Side-chain requirements of an antibody Fv modelled against a bacterial cupin domain

A lone tyrosine, set on a strand among lysines, acidic residues and small aliphatic side chains, distinguishes the site studied here. The target is a bacterial cupin type-2 domain-containing protein, and the binder is an antibody Fv with a heavy chain (HC) and a light chain (LC). All structures and outcomes described here are predictions, and none comes from experiment.

Target sequence: MEVIFVKVVKRSEIDTKSSLSVVITKDNAGAENCQAGIGRLQVGKSVPGEGFSKHPTEEICLILKGKIKVETQDKVEYISEGDLVFIPKNEEHKNTNIGDVEAEIFWVTSPPTL

Starting Fv: VH: QVQLQQSGSELVRPGASVKLSCKASGYTFTDHLIHWVKQRPGQGLEWIGTINPKNGDTYYDEKFKNKATLTVDTSSSTAFMQLSSLTSEDSAVYFCTRKSIDGRGFGALAYWGQGTLVTVSA VL: QAVVTQESALTTSPGETVTLTCRSSTGPILDGMDLNWVQEKPDHFFTGLIGDIKKRAPGVPARFSGSLIGHKAALTITGAQTEDESVYFCALLEALLGVFGGGTKLTVL

Predicted starting complex, target first:
């Protein structure tokens, strides 16, 4: 069994150009049961671009900046800085940046699939 | 201090085009969206559209997508709205406006230009 | 597509508390929506008061507050002053476009 150390990724080390940055993984941190990263969504853009997406993971998000409209099959939620969001496994969802600034989202998924 | 200085009034003929300007000062022009609003006497306010000066992306209300064209010139910190195929229905005061947004993205439509009167007359 | 509805006129007196409301035809106004209040003073002088339902713009007096009341947005003026006589518009923005209400003419007597 490898010795696993506390992994620190400074904010300045995180790629600011990608819409999705996977920051904590098994490969770089020894994370066995989760992955984490930063998502970025430009003003007026949606993820996915069309329709809905789903994943075989549970996801927790913290909104770091901006305003997001989250649509699921049954409801619409409006979330912004400081809000926590739980997305159940296989829940269809679509996120749209409805604010005036680029949105930044910290996310964690379990199990890790990337 | 944030200021939006709009161009002077226009008297134009039906069928012509006019280009209105909104010169921004007191902030980084590319950091904030510019919105355009129409006010006719007794008709209230109508949203025309929005432009993102950072990349030039535009968003138009359905009623104005064949009437208005929004552009920016970042070197002069100026937003423009061209109105085409003018009719008497286009006689109005036109405003540009910008939000006061904080670092978290919350804000109000705090800053307004003084308005540009467009009169369409034969 | 949304129709935004406001009281057409309200009357108050100096020192009184008055509440203006704003509703959307597409459904309740929810926390997180981009709901704005704008004041028009005489000679087409516009200034924004409130955004994101509750966020006061810089320099706006504390007597102005925004809130949700049931399914509506509300602008409350606590201790109205004579200079608050104006037309007040609400605007609901979504996808970087907005819809204005018809405006509320507030008279302070």
């Amino acid at each position: 069994m490898e010795v696993i150390f506390v992994k620190v990724v400074k904010r300045s080390e995180i790629d600011t150009k990608s819409s999705l940055s996977v920051v904590i993984t098994k490969d770089n941190a020894g994370a066995e049961n989760c992955q984490a990263g930063i998502g970025r969504l430009q003003v007026g853009k949606s993820v996915p671009g069309e329709g809905f997406s789903k994943h075989p993971t549970e996801e927790i998000c913290l909104i770091l900046k901006g305003k997001i409209k989250v649509e699921t099959q049954d409801k619409v939620e409006y979330i912004s800085e400081g809000d926590l969001v739980f997305i159940p496994k296989n829940e269809e969802h679509k996120n749209t940046n409805i604010g005036d600034v680029e949105a930044e989202i910290f996310w964690v998924t379990s199990p890790p699939t990337l | 201090q944030v200021q939006l200085q709009q161009s002077g009034s226009e008297l134009v003929r039906p069928g012509a085009s006019v280009k209105l300007s909104c010169k921004a000062s007191g902030y980084t022009f590319t950091d904030h969206l510019i919105h355009w609003v129409k006010q006719r006497p007794g008709q209230g306010l109508e949203w025309i559209g929005t432009i993102n000066p950072k990349n030039g992306d535009t968003y138009y209300d359905e009623k104005f997508k064949n009437k208005a064209t929004l552009t920016v010139d970042t070197s002069s910190s100026t937003a423009f709205m061209q109105l085409s195929s003018l009719t008497s229905e286009d006689s109005a005061v036109y405003f540009c406006t910008r939000k006061s947004i904080d670092g978290r993205g919350f804000g109000a439509l705090a800053y307004w230009g003084q308005g540009t009167l467009v009169t369409v007359s034969a | 597509q949304a129709v935004v509805t406001q009281e057409s006129a309200l009357t108050t007196s100096p020192g009184e508390t008055v509440t203006l409301t704003c509703r959307s035809s597409t459904g309740p106004i929810l926390d997180g929506m981009d709901l704005n209040w704008v004041q028009e003073k005489p000679d087409h002088f516009f200034t924004g008061l409130i955004g994101d339902i509750k966020k006061r713009a810089p320099g706006v007096p504390a007597r102005f507050s925004g809130s949700l009341i049931g399914h509506k947005a509300a602008l409350t003026i606590t201790g109205a002053q004579t200079e608050d006589e104006s037309v007040y518009f609400c605007a609901l923005l979504e996808a970087l476009l907005g819809v204005f209400g018809g405006g509320t003419k507030l008279t302070v007597l």

Numbering is sequential along each chain and follows no antibody scheme. Binder residues carry the prefix HC or LC, and all others belong to the target. In the starting model, HC Leu33, HC Lys99 and HC Ile101 gather around target Asp100, while LC Leu30 and LC Met33 rest on Tyr78. Acidic binder residues pair with Lys45, Lys67 and Lys69. Each mutant is built on, and compared with, the best design so far, called the template.

1. Mutant HC p.Ile101Leu is predicted to preserve affinity. Both side chains lie against Asp100 from the third HC loop. As isomers, they offer similar nonpolar surface, and the position of the branch appears to matter little here. The starting design remains the template.

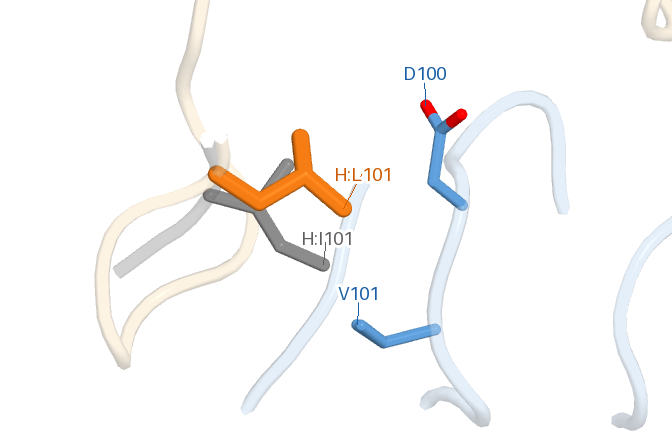
HC p.Ile101Leu beside target Asp100 and Val101, with the old side chain gray, the new one orange and target residues blue. The close-ups each come from a single predicted structure, whose polar contacts are dashed; some don't hold up in repeat predictions, and the text doesn't count them.

2. The predicted effect of HC p.Lys99Ser + LC p.Asp31Val + LC p.Glu94Trp is much weaker binding. In the template, HC Lys99 forms a salt bridge with Asp100, LC Glu94 forms one with Lys69, and LC Asp31 only grazes Tyr78. The mutant cannot be placed reliably on the target. Losing both charge pairs is a plausible cause, although the replacements cannot be judged separately, and none is kept.

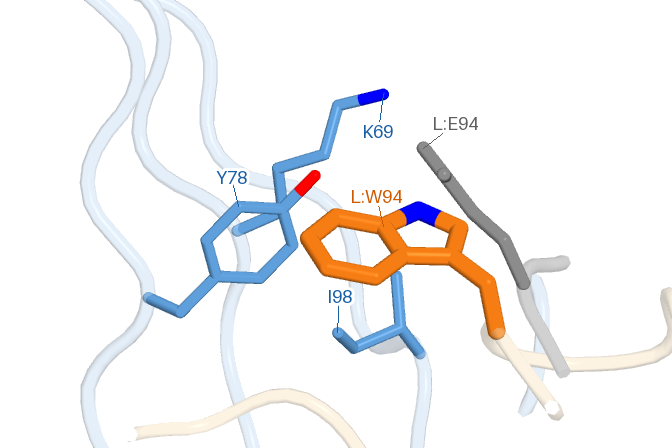
LC p.Glu94Trp laid onto the template pose, with target Lys69, Tyr78 and Ile98.

3. HC p.Ile101Phe + HC p.Phe106Leu + LC p.Gly32Ser is classified by prediction as strongly affinity-reducing. The replacements put a ring where HC Ile101 meets Asp100, remove the ring lying against Lys67 and Ser80, and add a side chain at the edge of Tyr78. No dependable pose emerges, so any of these changes of shape could be responsible. The template stands.

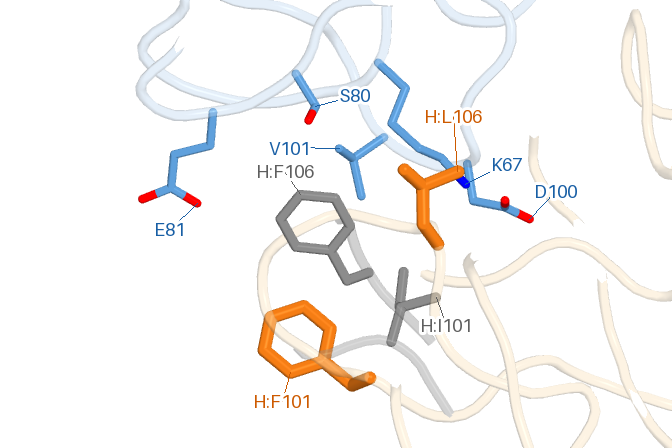
HC p.Phe106Leu and HC p.Ile101Phe laid onto the template pose, with target Lys67, Ser80, Glu81, Asp100 and Val101.

4. Relative to the template, LC p.Lys55Tyr + LC p.Ala95Gly + LC p.Leu97Ala gives a better predicted binder. LC Ala95 only brushes Ile98, whereas LC Gly95 makes a backbone-to-backbone hydrogen bond with it, and LC Glu94 now rests against Ile98 too. LC positions 55 and 97 have no stable target contact before or after. The salt bridges from HC Arg104 to Glu81 and from LC Asp34 to Lys67 disappear, as does the contact of HC Phe106 with Ser80. Glycine may let the third LC loop approach more closely, but its contribution is not isolated. All three replacements enter the template.

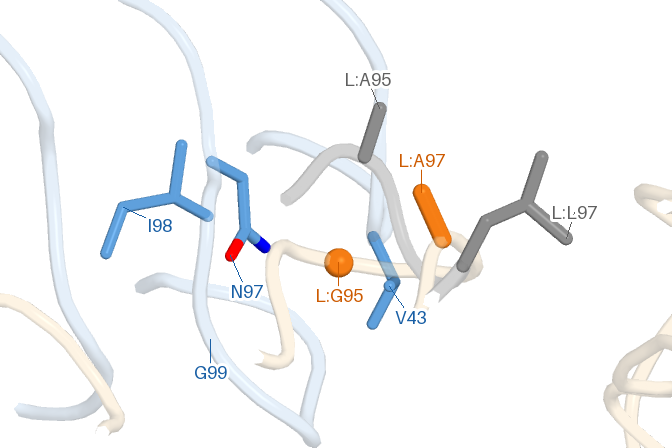
LC p.Ala95Gly and LC p.Leu97Ala, with the old binder laid onto the new pose beside target Val43, Asn97, Ile98 and Gly99.

5. Modelling suggests that with LC p.Gly32Ser + LC p.Glu94Leu the binder loses much of its affinity. Leucine might cover Ile98 as LC Glu94 does, but it cannot pair with Lys69. Serine adds bulk where LC Gly32 skims Tyr78 and Ile98. Either could explain why the binding mode becomes uncertain, and neither is retained.

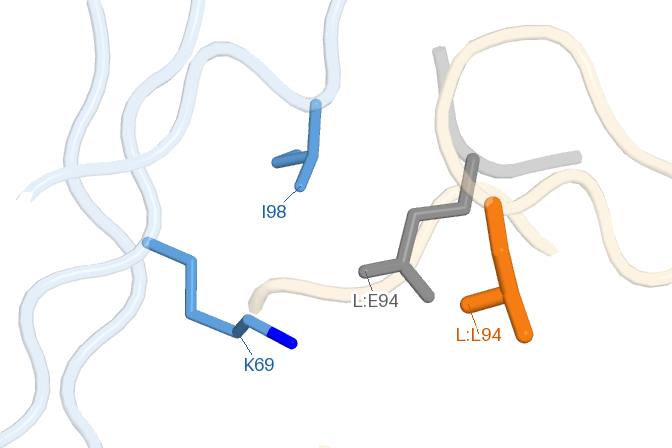
LC p.Glu94Leu laid onto the template pose, with target Lys69 and Ile98.

6. Mutant LC p.Gly95Lys + LC p.Leu96Arg is predicted to lower affinity sharply. In the template, these positions supply the backbone bond to Ile98 and a nonpolar contact with Val43. Long cationic side chains seem poorly suited to this close, aliphatic patch next to Lys45. No reliable complex is obtained, and the pair is discarded.

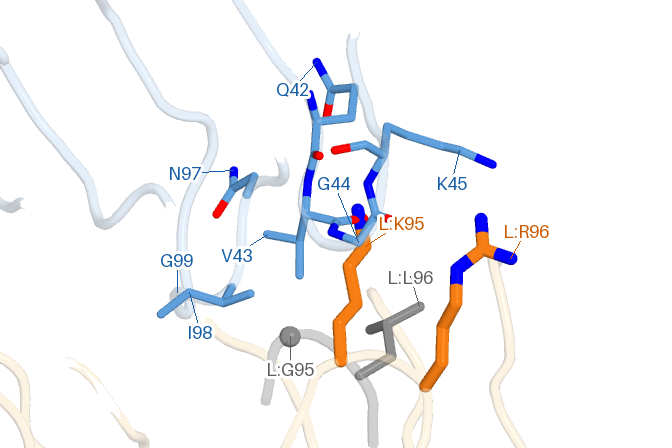
LC p.Gly95Lys and LC p.Leu96Arg laid onto the template pose, with target Gln42 to Lys45 and Asn97 to Gly99.

7. The expected effect of LC p.Leu30Arg is stronger binding. Leucine at this position in the first LC loop simply lies against Tyr78. Arginine keeps that contact, donates a hydrogen bond to the backbone of Val76 and forms a salt bridge with Glu77. Its aliphatic stem seems to stand in for leucine while the guanidinium group reaches polar partners along the strand. The replacement is carried forward.

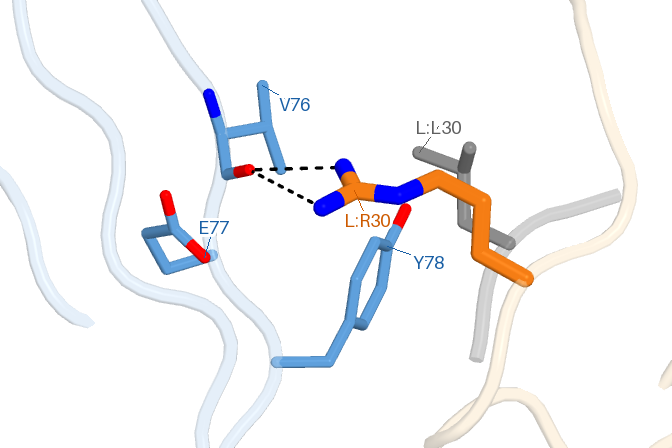
LC p.Leu30Arg beside target Val76, Glu77 and Tyr78.

8. LC p.Arg30Leu + LC p.Asp31Asn + LC p.Asp34Tyr is classed as strongly affinity-reducing in the model. The reversion removes the group that reaches Val76 and Glu77. LC Asp31 has only a marginal contact with Tyr78, and LC Asp34 sits near the like-charged Asp100. Any relief of that repulsion fails to yield a credible pose. Because earlier templates accommodate LC Leu30, the other replacements probably contribute. The template is unchanged.

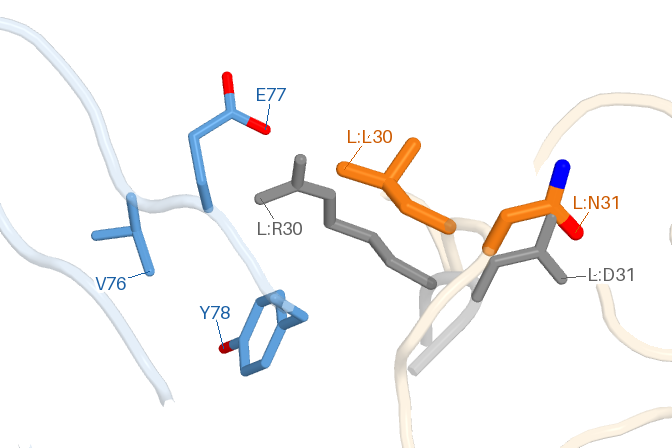
LC p.Arg30Leu and LC p.Asp31Asn, with target Val76, Glu77 and Tyr78.

9. Compared with the template, HC p.Leu33Pro makes a poorer predicted binder. Proline in the first HC loop keeps the contact with Asp100 and adds Val43, but LC Arg30 loses its hold on Glu77 and Tyr78. The rigid ring may shift how the whole Fv sits, so that a local gain costs more elsewhere. HC Leu33 stays.

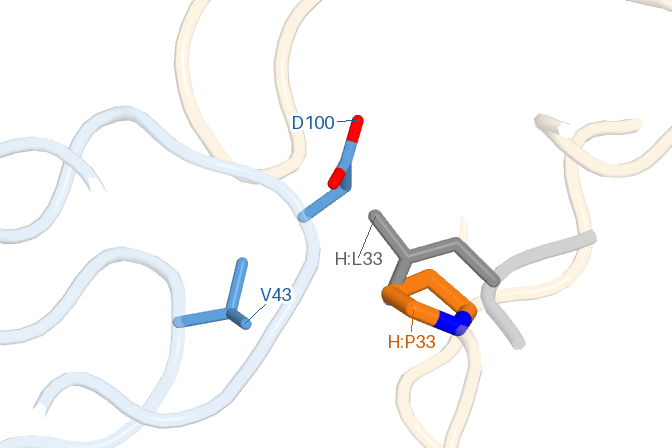
HC p.Leu33Pro beside target Val43 and Asp100.

10. Modelling indicates that with HC p.Asp57Trp + LC p.Glu94Gln the binder loses a great deal of affinity. The original carboxylates pair with Lys45 and Lys69, respectively, and the mutant has no well-defined pose. Glutamine nearly matches glutamate in shape, so charge may be what counts at LC position 94, but the bulky tryptophan could equally be responsible. Neither replacement is adopted.

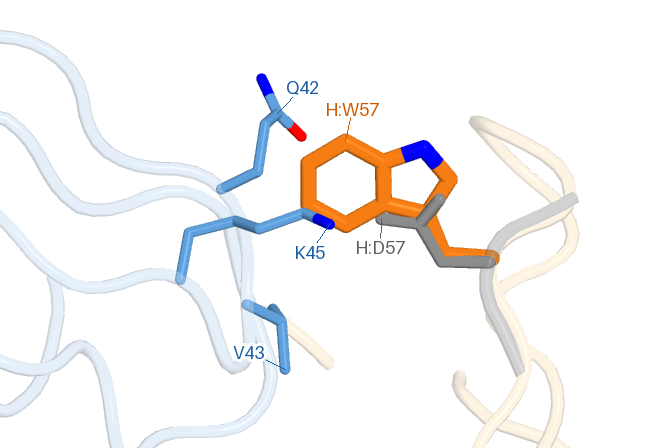
HC p.Asp57Trp laid onto the template pose, with target Gln42, Val43 and Lys45.

11. Mutant LC p.Gly32Asn is predicted to lower affinity greatly. Where glycine scarcely reaches Tyr78 and Ile98, asparagine lies against Tyr78 and hydrogen-bonds to its backbone. These added contacts do not explain the outcome. The loop may depend on a conformation or a close approach that glycine allows best, and the template keeps it.

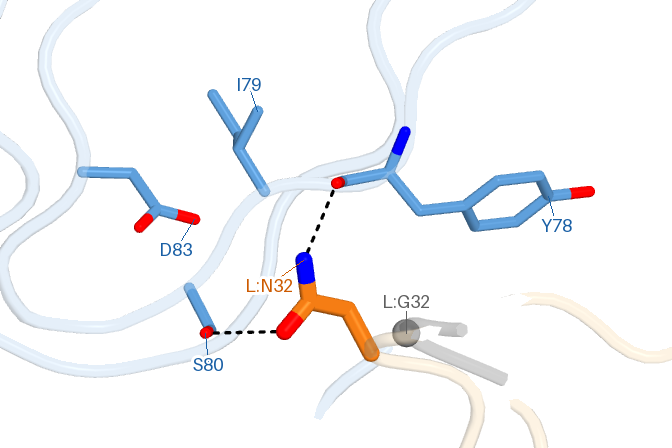
LC p.Gly32Asn beside target Tyr78, Ile79, Ser80 and Asp83.

12. The computed result of LC p.Gly32Ile is weaker binding. Isoleucine contacts Lys67, Tyr78, Ile79 and Ser80, and its backbone hydrogen-bonds to Lys67. Meanwhile, HC Ile101 leaves Asp100, LC Arg30 loses its bond to Val76, and HC Lys99 moves away from the like-charged Lys67. A side chain here seems to displace useful contacts, with nonpolar packing perhaps making the penalty milder than for asparagine. LC Gly32 is retained.

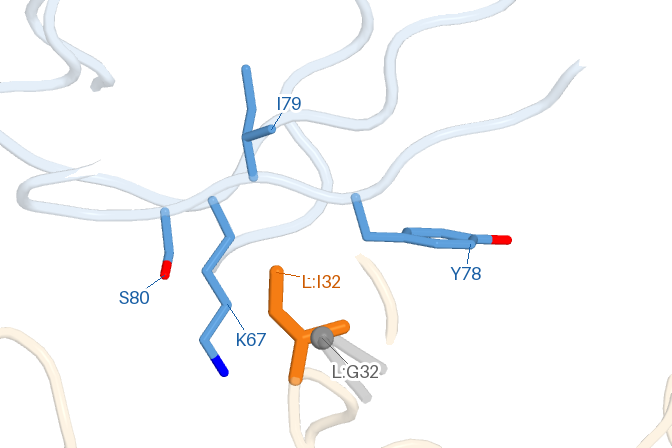
LC p.Gly32Ile beside target Lys67, Tyr78, Ile79 and Ser80.

13. HC p.Gly103Leu is classified computationally as affinity-reducing. Both residues make only glancing contact with Glu81, so the interface offers no explanation. Leucine may restrict the third HC loop while finding little surface to bury. It is not kept.

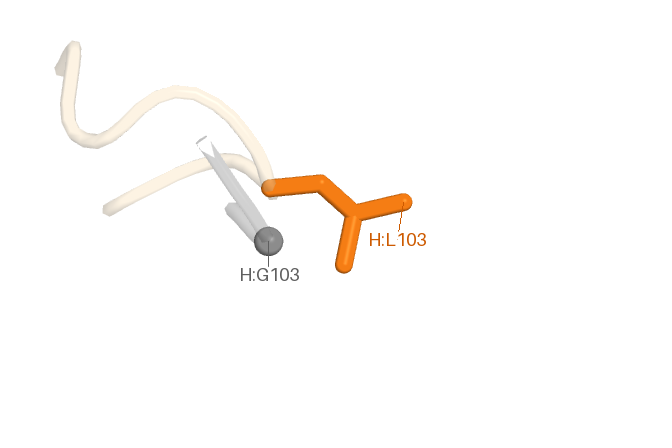
Close-up of HC p.Gly103Leu, with no target residue near enough to be drawn.

14. Against the template, LC p.Glu94Arg + LC p.Gly95Gln yields a far poorer predicted binder. Arginine puts a positive charge where glutamate pairs with Lys69, and glutamine adds bulk where the backbone bonds to Ile98. Repulsion and crowding are both plausible reasons for the lack of a trustworthy pose. The template stands.

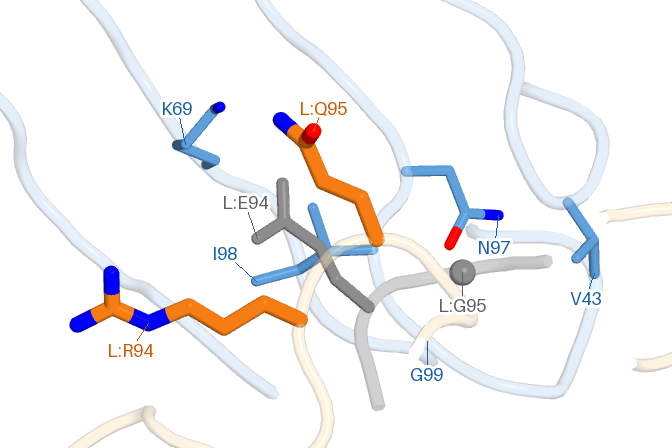
LC p.Glu94Arg and LC p.Gly95Gln, with target Val43, Lys69, Asn97, Ile98 and Gly99.

15. Modelling suggests that with HC p.Asp57Ser + HC p.Ile101Leu + LC p.Asp52Pro the binder loses much of its affinity. The aspartates form salt bridges with Lys45 and Lys67, respectively, and the mutant cannot be positioned with confidence. Since the leucine facing Asp100 is neutral in mutant 1, suspicion falls on the lost charges or on proline distorting the second LC loop. The combination is set aside.

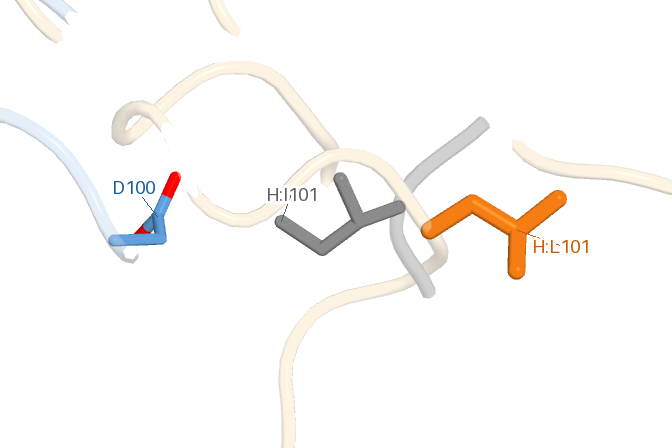
HC p.Ile101Leu laid onto the template pose, with target Asp100.

16. Mutant LC p.Asp52Val is predicted to lower affinity sharply. The salt bridge with Lys67 gives way to a faint contact. The backbone of LC Gly32 picks up a hydrogen bond to Lys67, but HC Lys99 draws away from that lysine and no longer lies against Asp100, and LC Arg30 loses Glu77. This single replacement suggests that a carboxylate facing Lys67 helps hold the wider interface in register. LC Asp52 stays.

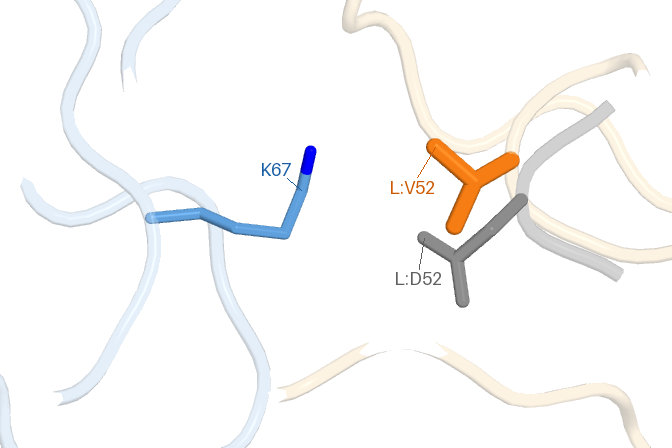
LC p.Asp52Val beside target Lys67.

17. The expected effect of HC p.Ile101Leu + LC p.Gly98Ala is stronger binding. HC Leu101 meets Asp100 as isoleucine does, and LC position 98 has no lasting target contact with either residue. Elsewhere, HC Asn55 gains a hydrogen bond to Gln42. The leucine alone is neutral on the starting design, so alanine may help indirectly by steadying the third LC loop, although it is never tested by itself. Both replacements are kept.

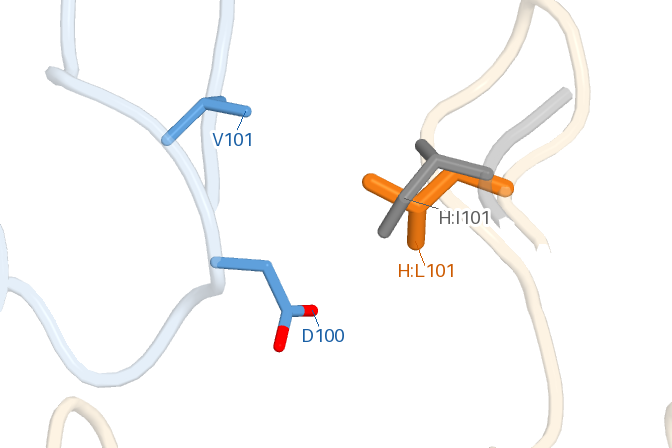
HC p.Ile101Leu beside target Asp100 and Val101.

Mutant 17 is the best design overall and is predicted to bind far better than the starting Fv, although its modelled interface is only moderately confident. It carries HC p.Ile101Leu + LC p.Leu30Arg + LC p.Lys55Tyr + LC p.Ala95Gly + LC p.Leu97Ala + LC p.Gly98Ala.

Final Fv: VH: QVQLQQSGSELVRPGASVKLSCKASGYTFTDHLIHWVKQRPGQGLEWIGTINPKNGDTYYDEKFKNKATLTVDTSSSTAFMQLSSLTSEDSAVYFCTRKSLDGRGFGALAYWGQGTLVTVSA VL: QAVVTQESALTTSPGETVTLTCRSSTGPIRDGMDLNWVQEKPDHFFTGLIGDIKYRAPGVPARFSGSLIGHKAALTITGAQTEDESVYFCALLEGLAAVFGGGTKLTVL

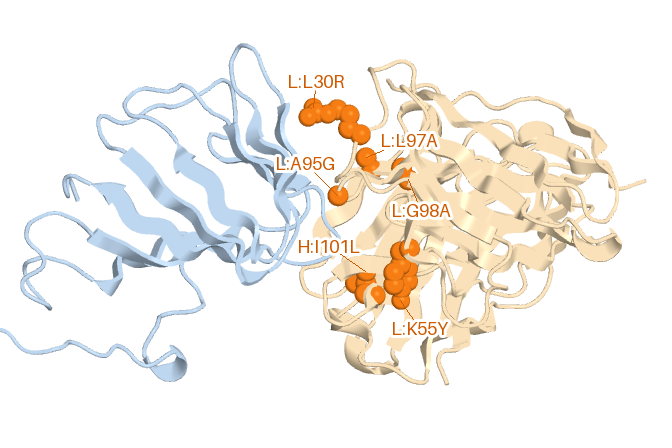
The final complex, with the target pale blue, the binder pale orange and side chains that differ from the start shown as orange spheres.

The predictions favor a binder that meets Lys67 and Lys69 with carboxylates. The evidence is direct for LC Asp52 and circumstantial for LC Glu94, which is only replaced alongside other residues. Around Asp100, the preferred design places the positive charge of HC Lys99, flanked by aliphatic side chains at HC positions 33 and 101. Tyr78 suits long side chains, namely LC Met33 and LC Arg30, with the arginine also bonding to the Val76 backbone. Val43 and Ile98 are met by LC Leu96 and the backbone of LC Gly95, while HC Asn55 bonds to Gln42 and the backbone of HC Gly105 to Lys67. The salt bridges to Lys45, Glu77 and Glu81 are not evident in the final model and appear less central.

The predictions disfavor removing the acidic partners of Lys67 and Lys69, placing proline at HC position 33, and putting larger residues in place of LC Gly32, HC Gly103 or, less certainly, LC Gly95. Against this target, a new contact appears most useful when it leaves the existing ones in place.